# Designing a nanobody against dihydroorotate dehydrogenase

The target is dihydroorotate dehydrogenase from Alphaproteobacteria.

Target sequence: MQGVCLIYTCWPNADTAGQAAARVVEEGLCACANILPGMTSVYRWQGEIETGQECVALFKTSIAGAPALRERLLALHPHDEPAILALPVDASASSASFLDWVVAHSAGS

Starting nanobody (numbered sequentially, like the target): QVQLVESGGGLVQAGGSLRLSCAASGFTVSSYSMYWYRQAPGKEREWVAAIYKHDDTAEYADSVKGRFTISRDNAKNTVYLQMNSLKPEDTAVYYCYVVVDTNYWGQGTQVTVSA

In silico complex, binder last:
Amino acid sequence: MQGVCLIYTCWPNADTAGQAAARVVEEGLCACANILPGMTSVYRWQGEIETGQECVALFKTSIAGAPALRERLLALHPHDEPAILALPVDASASSASFLDWVVAHSAGS
Amino acid sequence: QVQLVESGGGLVQAGGSLRLSCAASGFTVSSYSMYWYRQAPGKEREWVAAIYKHDDTAEYADSVKGRFTISRDNAKNTVYLQMNSLKPEDTAVYYCYVVVDTNYWGQGTQVTVSA
Repeated sequence: MQGVCLIYTCWPNADTAGQAAARVVEEGLCACANILPGMTSVYRWQGEIETGQECVALFKTSIAGAPALRERLLALHPHDEPAILALPVDASASSASFLDWVVAHSAGS
Repeated sequence: QVQLVESGGGLVQAGGSLRLSCAASGFTVSSYSMYWYRQAPGKEREWVAAIYKHDDTAEYADSVKGRFTISRDNAKNTVYLQMNSLKPEDTAVYYCYVVVDTNYWGQGTQVTVSA
């Protein structure tokens, strides 16, 4: 079974996330993406705790396809150092038919 | 029906060059993003290069940047991988890949780089 991962990403807003998601799905880099608008980020910057309003996008792709997706998302992202994190999926605890579908629609074998 | 046929592999000395070809049928290469992957014995298949449909730009894995170039010839419906400054670590079966209605892989072409 080819492994699957979720790519967790943060975007300035849902429009930029949606444009990138549409592009990478159409390009075959991932099977689908979920866009979750309305995320509040909290972080330390220069000694201060800051908050910002952002959007989360989750991309479902194969482990084999994840590096190509990461490079494409980096190229499409408006920020220089965006949050892009790969989260492996536990195949034994997941729907086998859904995992197969993800692999068939991404760079998997 | 969609088919991808790789060719151009072979045995080469370290520091040498090879050009791989991926002849496509059943779709137009200019209308889809195209990819090269490789698989060394005992390892997982890994991405090597991509050429994207929307902006026709190319991207590469860190291990091959500056040495490999992906390109396409729309008249011949063919994608190429020019591989320069080859290293023994580049030894692998190289696969062409596309998603049209579903994913498609070629059969692969063997590249062997001797020290």

All structures and outcomes here are computed, and none has been confirmed by experiment.

## 1. What do Y52L and E59N do in the binder's CDR2?

Result: The variant is predicted to bind worse than the reference, the best design so far. Tyr52 originally packs against target Glu27 and Arg72, while Glu59 sits near the like-charged target Glu71. No reliable pose emerges to show new contacts.

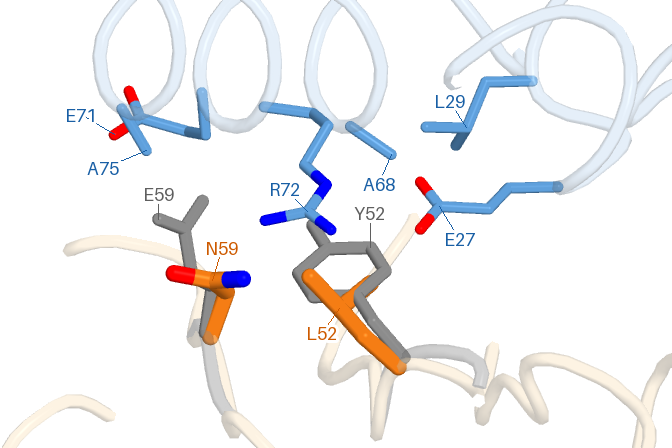
Y52L and E59N on the reference pose near target Glu27, Glu71 and Arg72, with old side chains gray, new ones orange and target residues blue. Here and below, any dashes link polar atoms that lie close in one sampled model; some don't hold up in repeat predictions, and the text doesn't count them.

## 2. What about Y52L alone?

Result: This mutation is predicted to diminish binding, and the pose is again uncertain. In this setting, leucine may be too small to replace the ring against target Glu27 and Arg72.

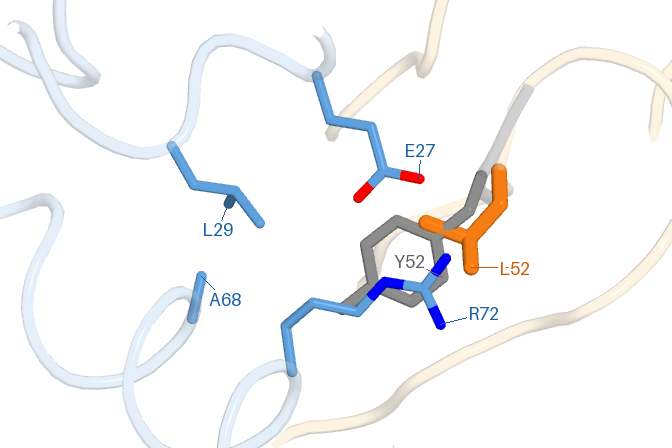
Y52L on the reference pose, near target Glu27 and Arg72.

## 3. How do D101T and N103I fare in CDR3?

Result: The pair is predicted to bind worse, with no dependable pose. Asp101 only grazes target His105, but Asn103 hydrogen-bonds to the backbone of target Val103 and Gly108. Isoleucine's side chain cannot, a plausible cost.

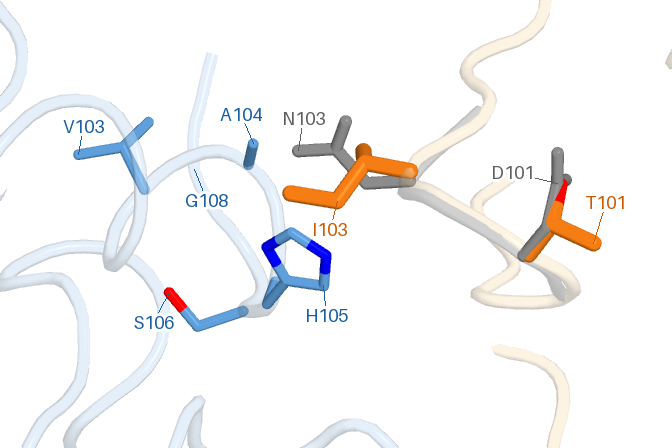
N103I and D101T on the reference pose, beside target Val103, Ala104 and His105.

## 4. What follows from H54F and D55Y in CDR2?

Result: Together they are predicted to diminish binding. His54's hydrogen bond to target Glu26 and Asp55's salt bridge to target Arg72 are beyond these replacements' chemistry. The pose is unresolved, and either loss could matter.

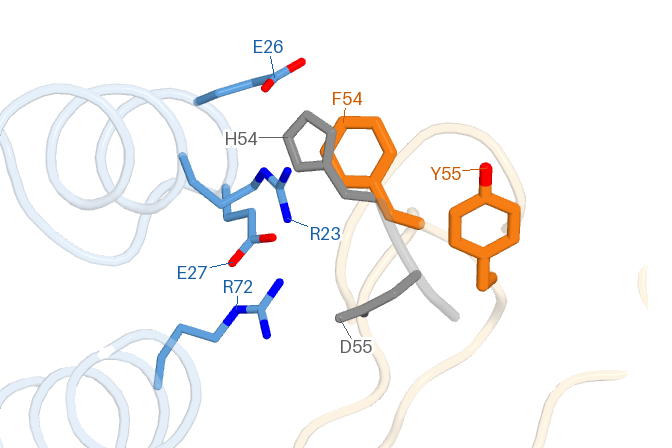
H54F and D55Y near target Arg23, Glu26, Glu27 and Arg72.

## 5. What happens with S33G in CDR1 and Y52H in CDR2?

Result: The design is predicted to bind worse. Both original residues rest against target Glu27, so smaller side chains may loosen the fit, though no trustworthy pose confirms this.

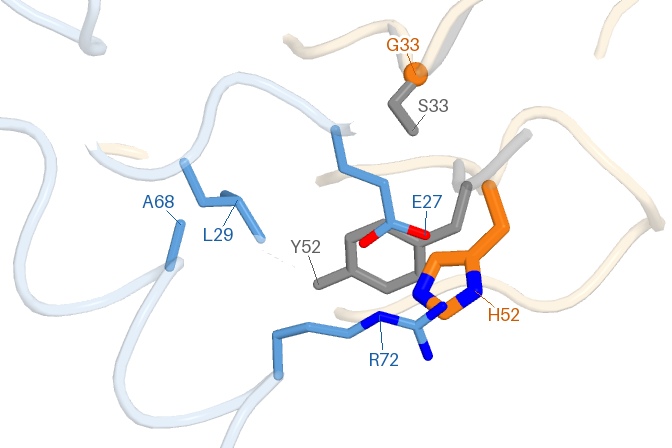
Y52H and S33G on the reference pose, near target Glu27 and Arg72.

## 6. How do Y35K in CDR1 and K53H in CDR2 compare?

Result: These mutations are predicted to diminish binding and leave the pose uncertain. Tyr35 hydrogen-bonds to target Glu27's backbone and touches target Leu29. Lys53 forms a salt bridge with target Glu26, which a mostly neutral histidine would probably forfeit.

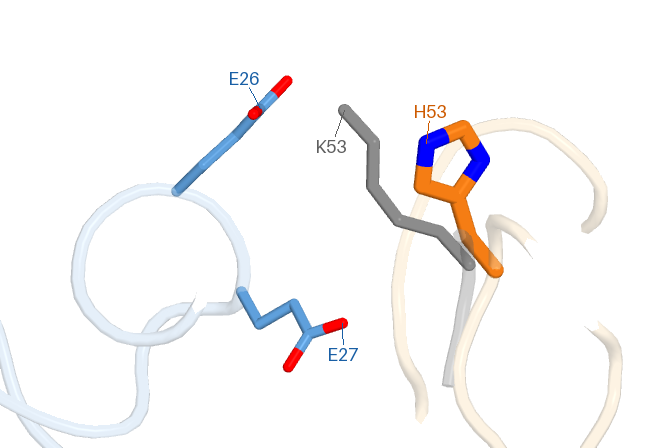
K53H on the reference pose, beside target Glu26 and Glu27.

## 7. What do Y35L in CDR1 and D55Q in CDR2 do?

Result: This combination is predicted to bind worse. It removes the hydroxyl that reaches target Glu27 and the charge that pairs with target Arg72. With two changes and no clear pose, the cause remains open.

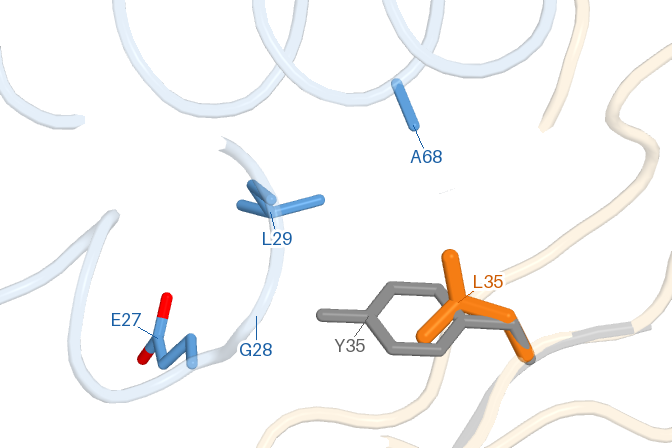
Y35L on the reference pose, near target Glu27, Gly28 and Leu29.

## 8. What comes of Y52F and E59D in CDR2?

Result: The variant is predicted to bind far better and becomes the reference. Phe52 keeps the ring's packing on target Glu27 and Arg72. The shorter Asp59 stops pressing on target Glu71, perhaps easing repulsion, although the charges stay close.

Elsewhere, binder Tyr37 meets target Ala64, binder Trp105 meets target Ala107, and binder Asp101 gains a backbone hydrogen bond to target His105. Neither mutation can be credited alone.

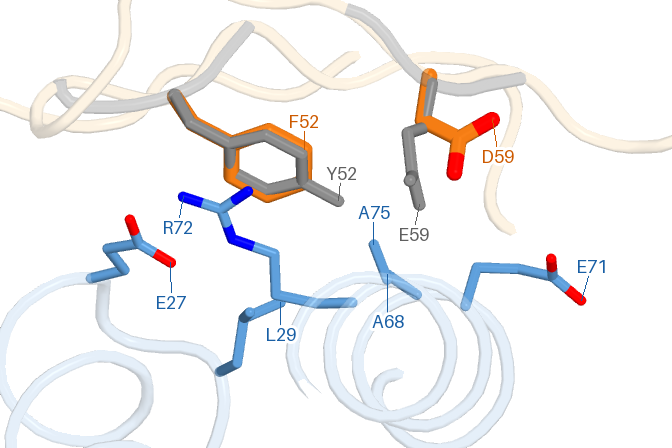
Y52F and E59D near target Glu27, Glu71 and Arg72.

## 9. How do Y35V in CDR1 and H54Y in CDR2 fare?

Result: The pair is predicted to boost binding, and both mutations are carried forward. Val35 packs on target Glu27, giving up tyrosine's hydrogen bond and its contact with target Leu29. Tyr54 has no lasting contact, whereas His54 hydrogen-bonded to target Glu26 and Glu27.

The pose shifts: binder Ser33 moves from target Glu27 to hydrogen-bond with Glu26, and binder Tyr37 trades target Ala64 for Leu29. This reseating may outweigh the lost bonds.

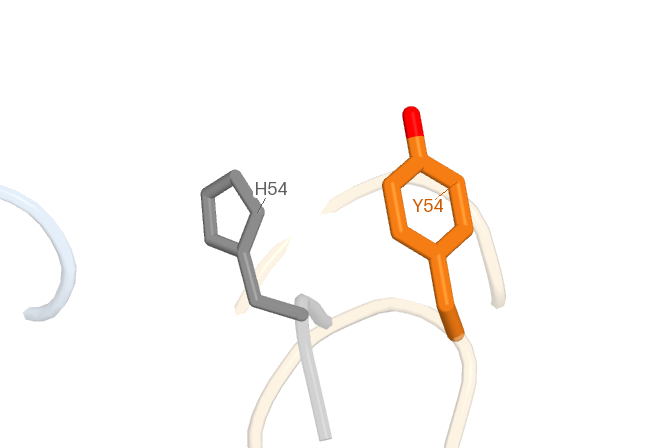
H54Y with the old binder laid onto the new pose, and no target residue close enough to draw.

## 10. What about V35P in CDR1 with D101Y in CDR3?

Result: This design is predicted to bind far worse, with no settled pose. Proline may distort the strand holding Val35 against target Glu27, or tyrosine may disturb Asp101's backbone hydrogen bond to target His105.

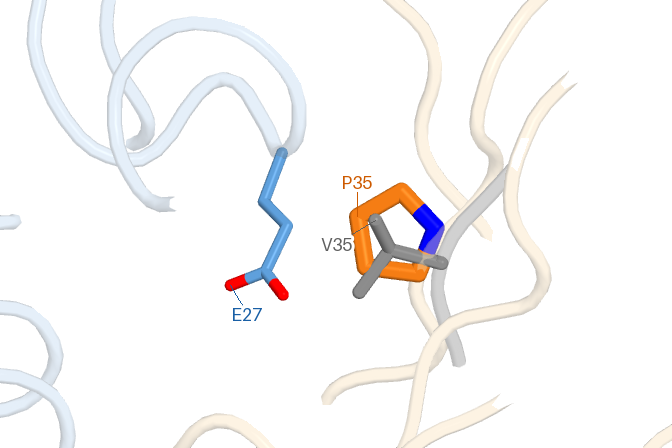
V35P beside target Glu27.

## 11. What does S31D do in CDR1?

Result: Predicted binding is about the same, so the reference stays. Neither residue touches the target consistently. Two contacts lapse without evident cost: binder Tyr37 with target Ala107, and binder Asp59 with target Arg72.

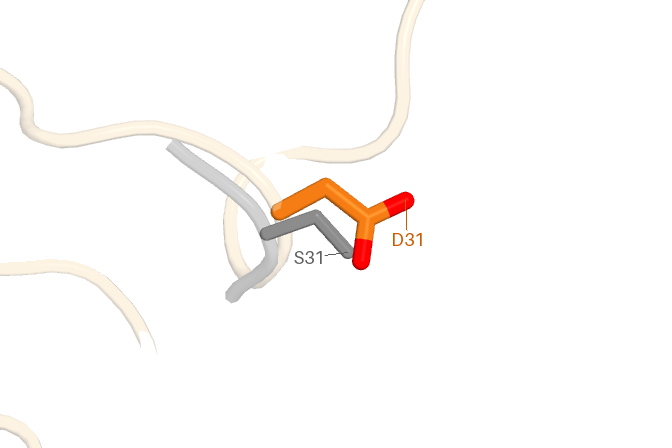
S31D, with no target residue close enough to draw.

## 12. How does Y97F fare in CDR3?

Result: The mutation is predicted to diminish binding greatly, and no reliable pose remains. Tyr97 hydrogen-bonds to the backbone of target Gly28, Ser106 and Ala107. Phenylalanine lacks only the hydroxyl, suggesting that this group anchors the two target loops.

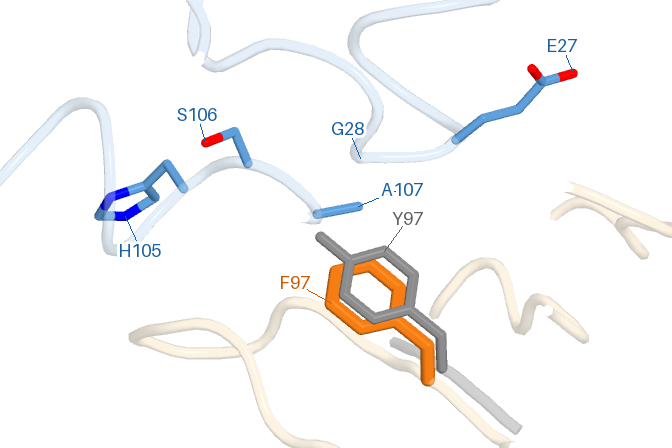
Y97F near target Gly28, Ser106 and Ala107.

## 13. What follows from N103T in CDR3?

Result: The variant is predicted to bind worse. Thr103 keeps the backbone-to-backbone bond with target Ala104 and packs on target His105 and Ser106. It loses asparagine's other hydrogen bonds to the backbone of target Val103, Ala104 and Ser106, probably for lack of the longer amide side chain.

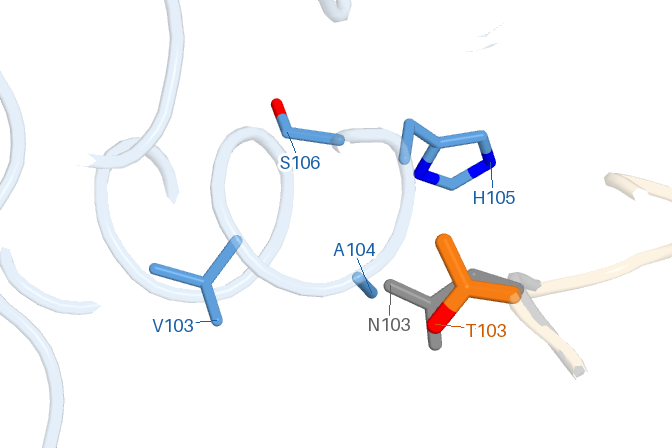
N103T beside target Val103, Ala104, His105 and Ser106.

## 14. What does T57E do in CDR2?

Result: Predicted binding is essentially unchanged, and the mutation is not kept. Thr57 has no persistent contact, while Glu57 forms a salt bridge with target Arg23. Shedding water from the charges may offset their attraction.

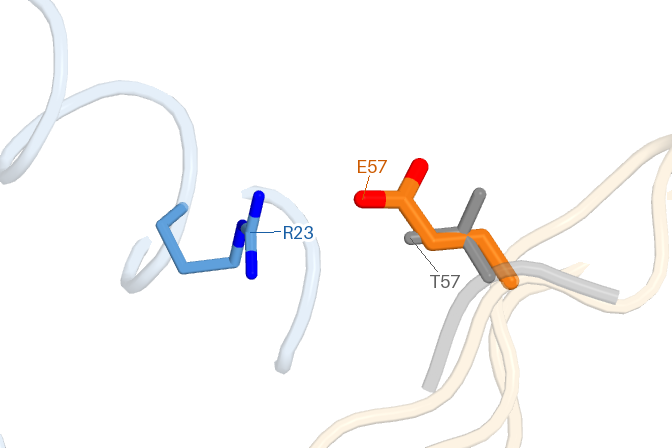
T57E near target Arg23.

## 15. What happens with S33A in CDR1?

Result: The design is predicted to bind about as well as the reference, which stays. Ala33 packs on target Glu26 without serine's hydrogen bond, and binder Lys53 swaps its salt bridge to Glu26 for a backbone hydrogen bond. Either arrangement seems acceptable.

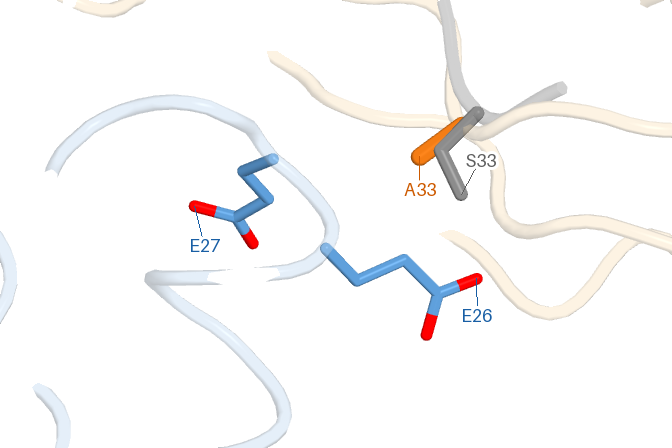
S33A beside target Glu26 and Glu27.

## 16. How do A50Y in CDR2 and N103F in CDR3 fare?

Result: Together they are predicted to diminish binding sharply, leaving the pose undetermined. Tyrosine may crowd target Glu27, where Ala50 packs, and phenylalanine cannot supply Asn103's side-chain hydrogen bonds.

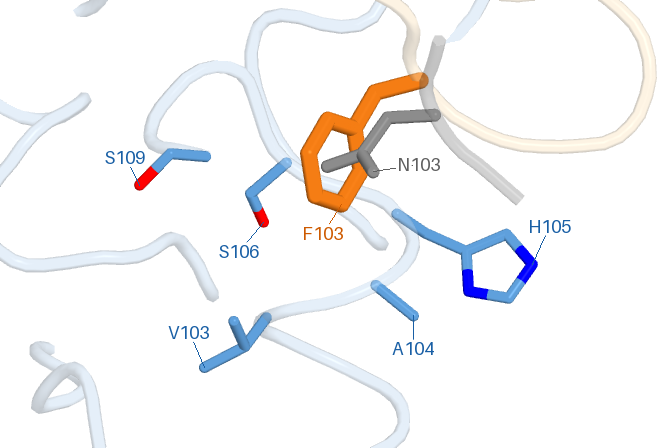
N103F near target Val103, Ala104 and Ser106.

## 17. What does F52L do in CDR2?

Result: It is predicted to boost binding, giving a new reference. Phe52 packs on target Arg23 and Glu27, and Leu52 on Arg23 only, so the contacts alone do not explain the gain. Leucine fared worse in trial 2, but the shifted pose may suit a smaller side chain.

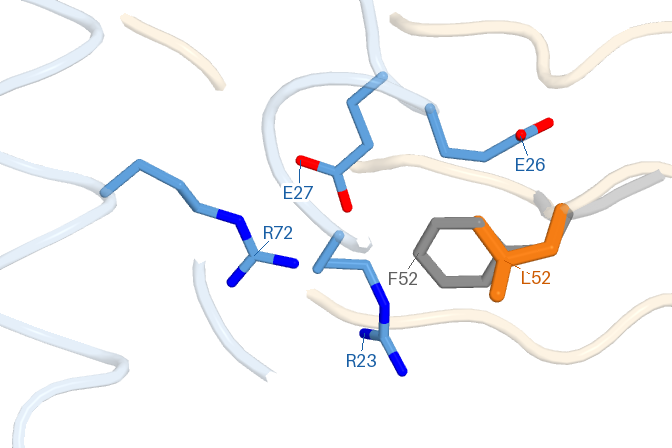
F52L near target Arg23 and Glu27.

## 18. What comes of Y97I and V99Q in CDR3?

Result: The variant is predicted to bind far worse and has no convincing pose. Tyr97's hydroxyl is gone again, echoing trial 12. Replacing Val99, which packs on target His105, may also contribute.

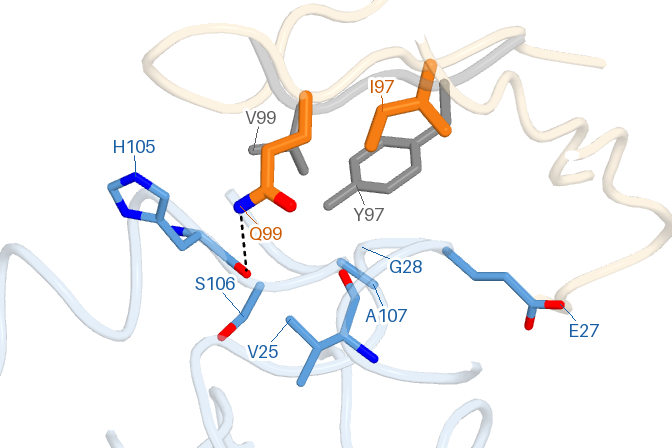
Y97I and V99Q near target Gly28, His105, Ser106 and Ala107.

## What this target wants from a binder

The best design comes from trial 17 and carries Y35V, Y52L, H54Y and E59D. It is predicted to bind far better than the start, with moderate confidence in its interface.

Final sequence: QVQLVESGGGLVQAGGSLRLSCAASGFTVSSYSMVWYRQAPGKEREWVAAILKYDDTADYADSVKGRFTISRDNAKNTVYLQMNSLKPEDTAVYYCYVVVDTNYWGQGTQVTVSA

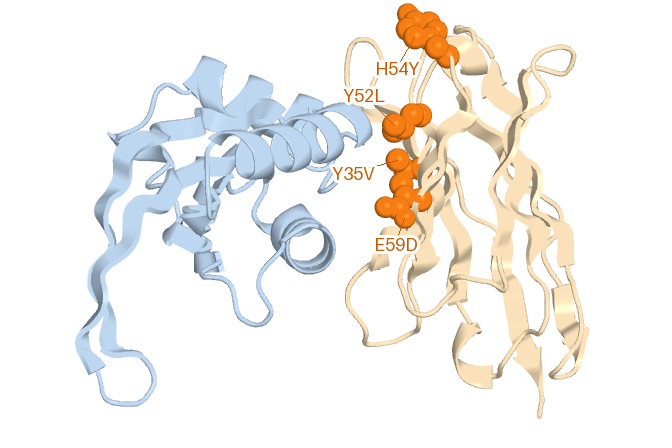
The final complex, with the target pale blue, the binder pale orange and the changed side chains as orange spheres.

The predictions most clearly favor binder side chains that hydrogen-bond to exposed target backbone: Tyr97 at Gly28, Ser106 and Ala107, and Asn103 at Val103 and Ser106.

Around target Arg23, Glu26 and Glu27, the final pose favors compact residues: binder Val35, Ala50, Leu52 and serine or alanine at 33. Binder Trp47 and Tyr37 cover target Leu29. Complementary charges complete the modelled interface, pairing binder Asp59 with target Arg23 and Arg72, binder Lys53 with target Glu26, and binder Glu44 with target Arg70.

The predictions argue against removing Tyr97's hydroxyl or Asn103's amide. Proline at 35 and a bulky ring at 50 are suspect, though tested only in pairs. Extra acids at 31 or 57 bring no predicted gain, and the preference at 52 appears to depend on the pose.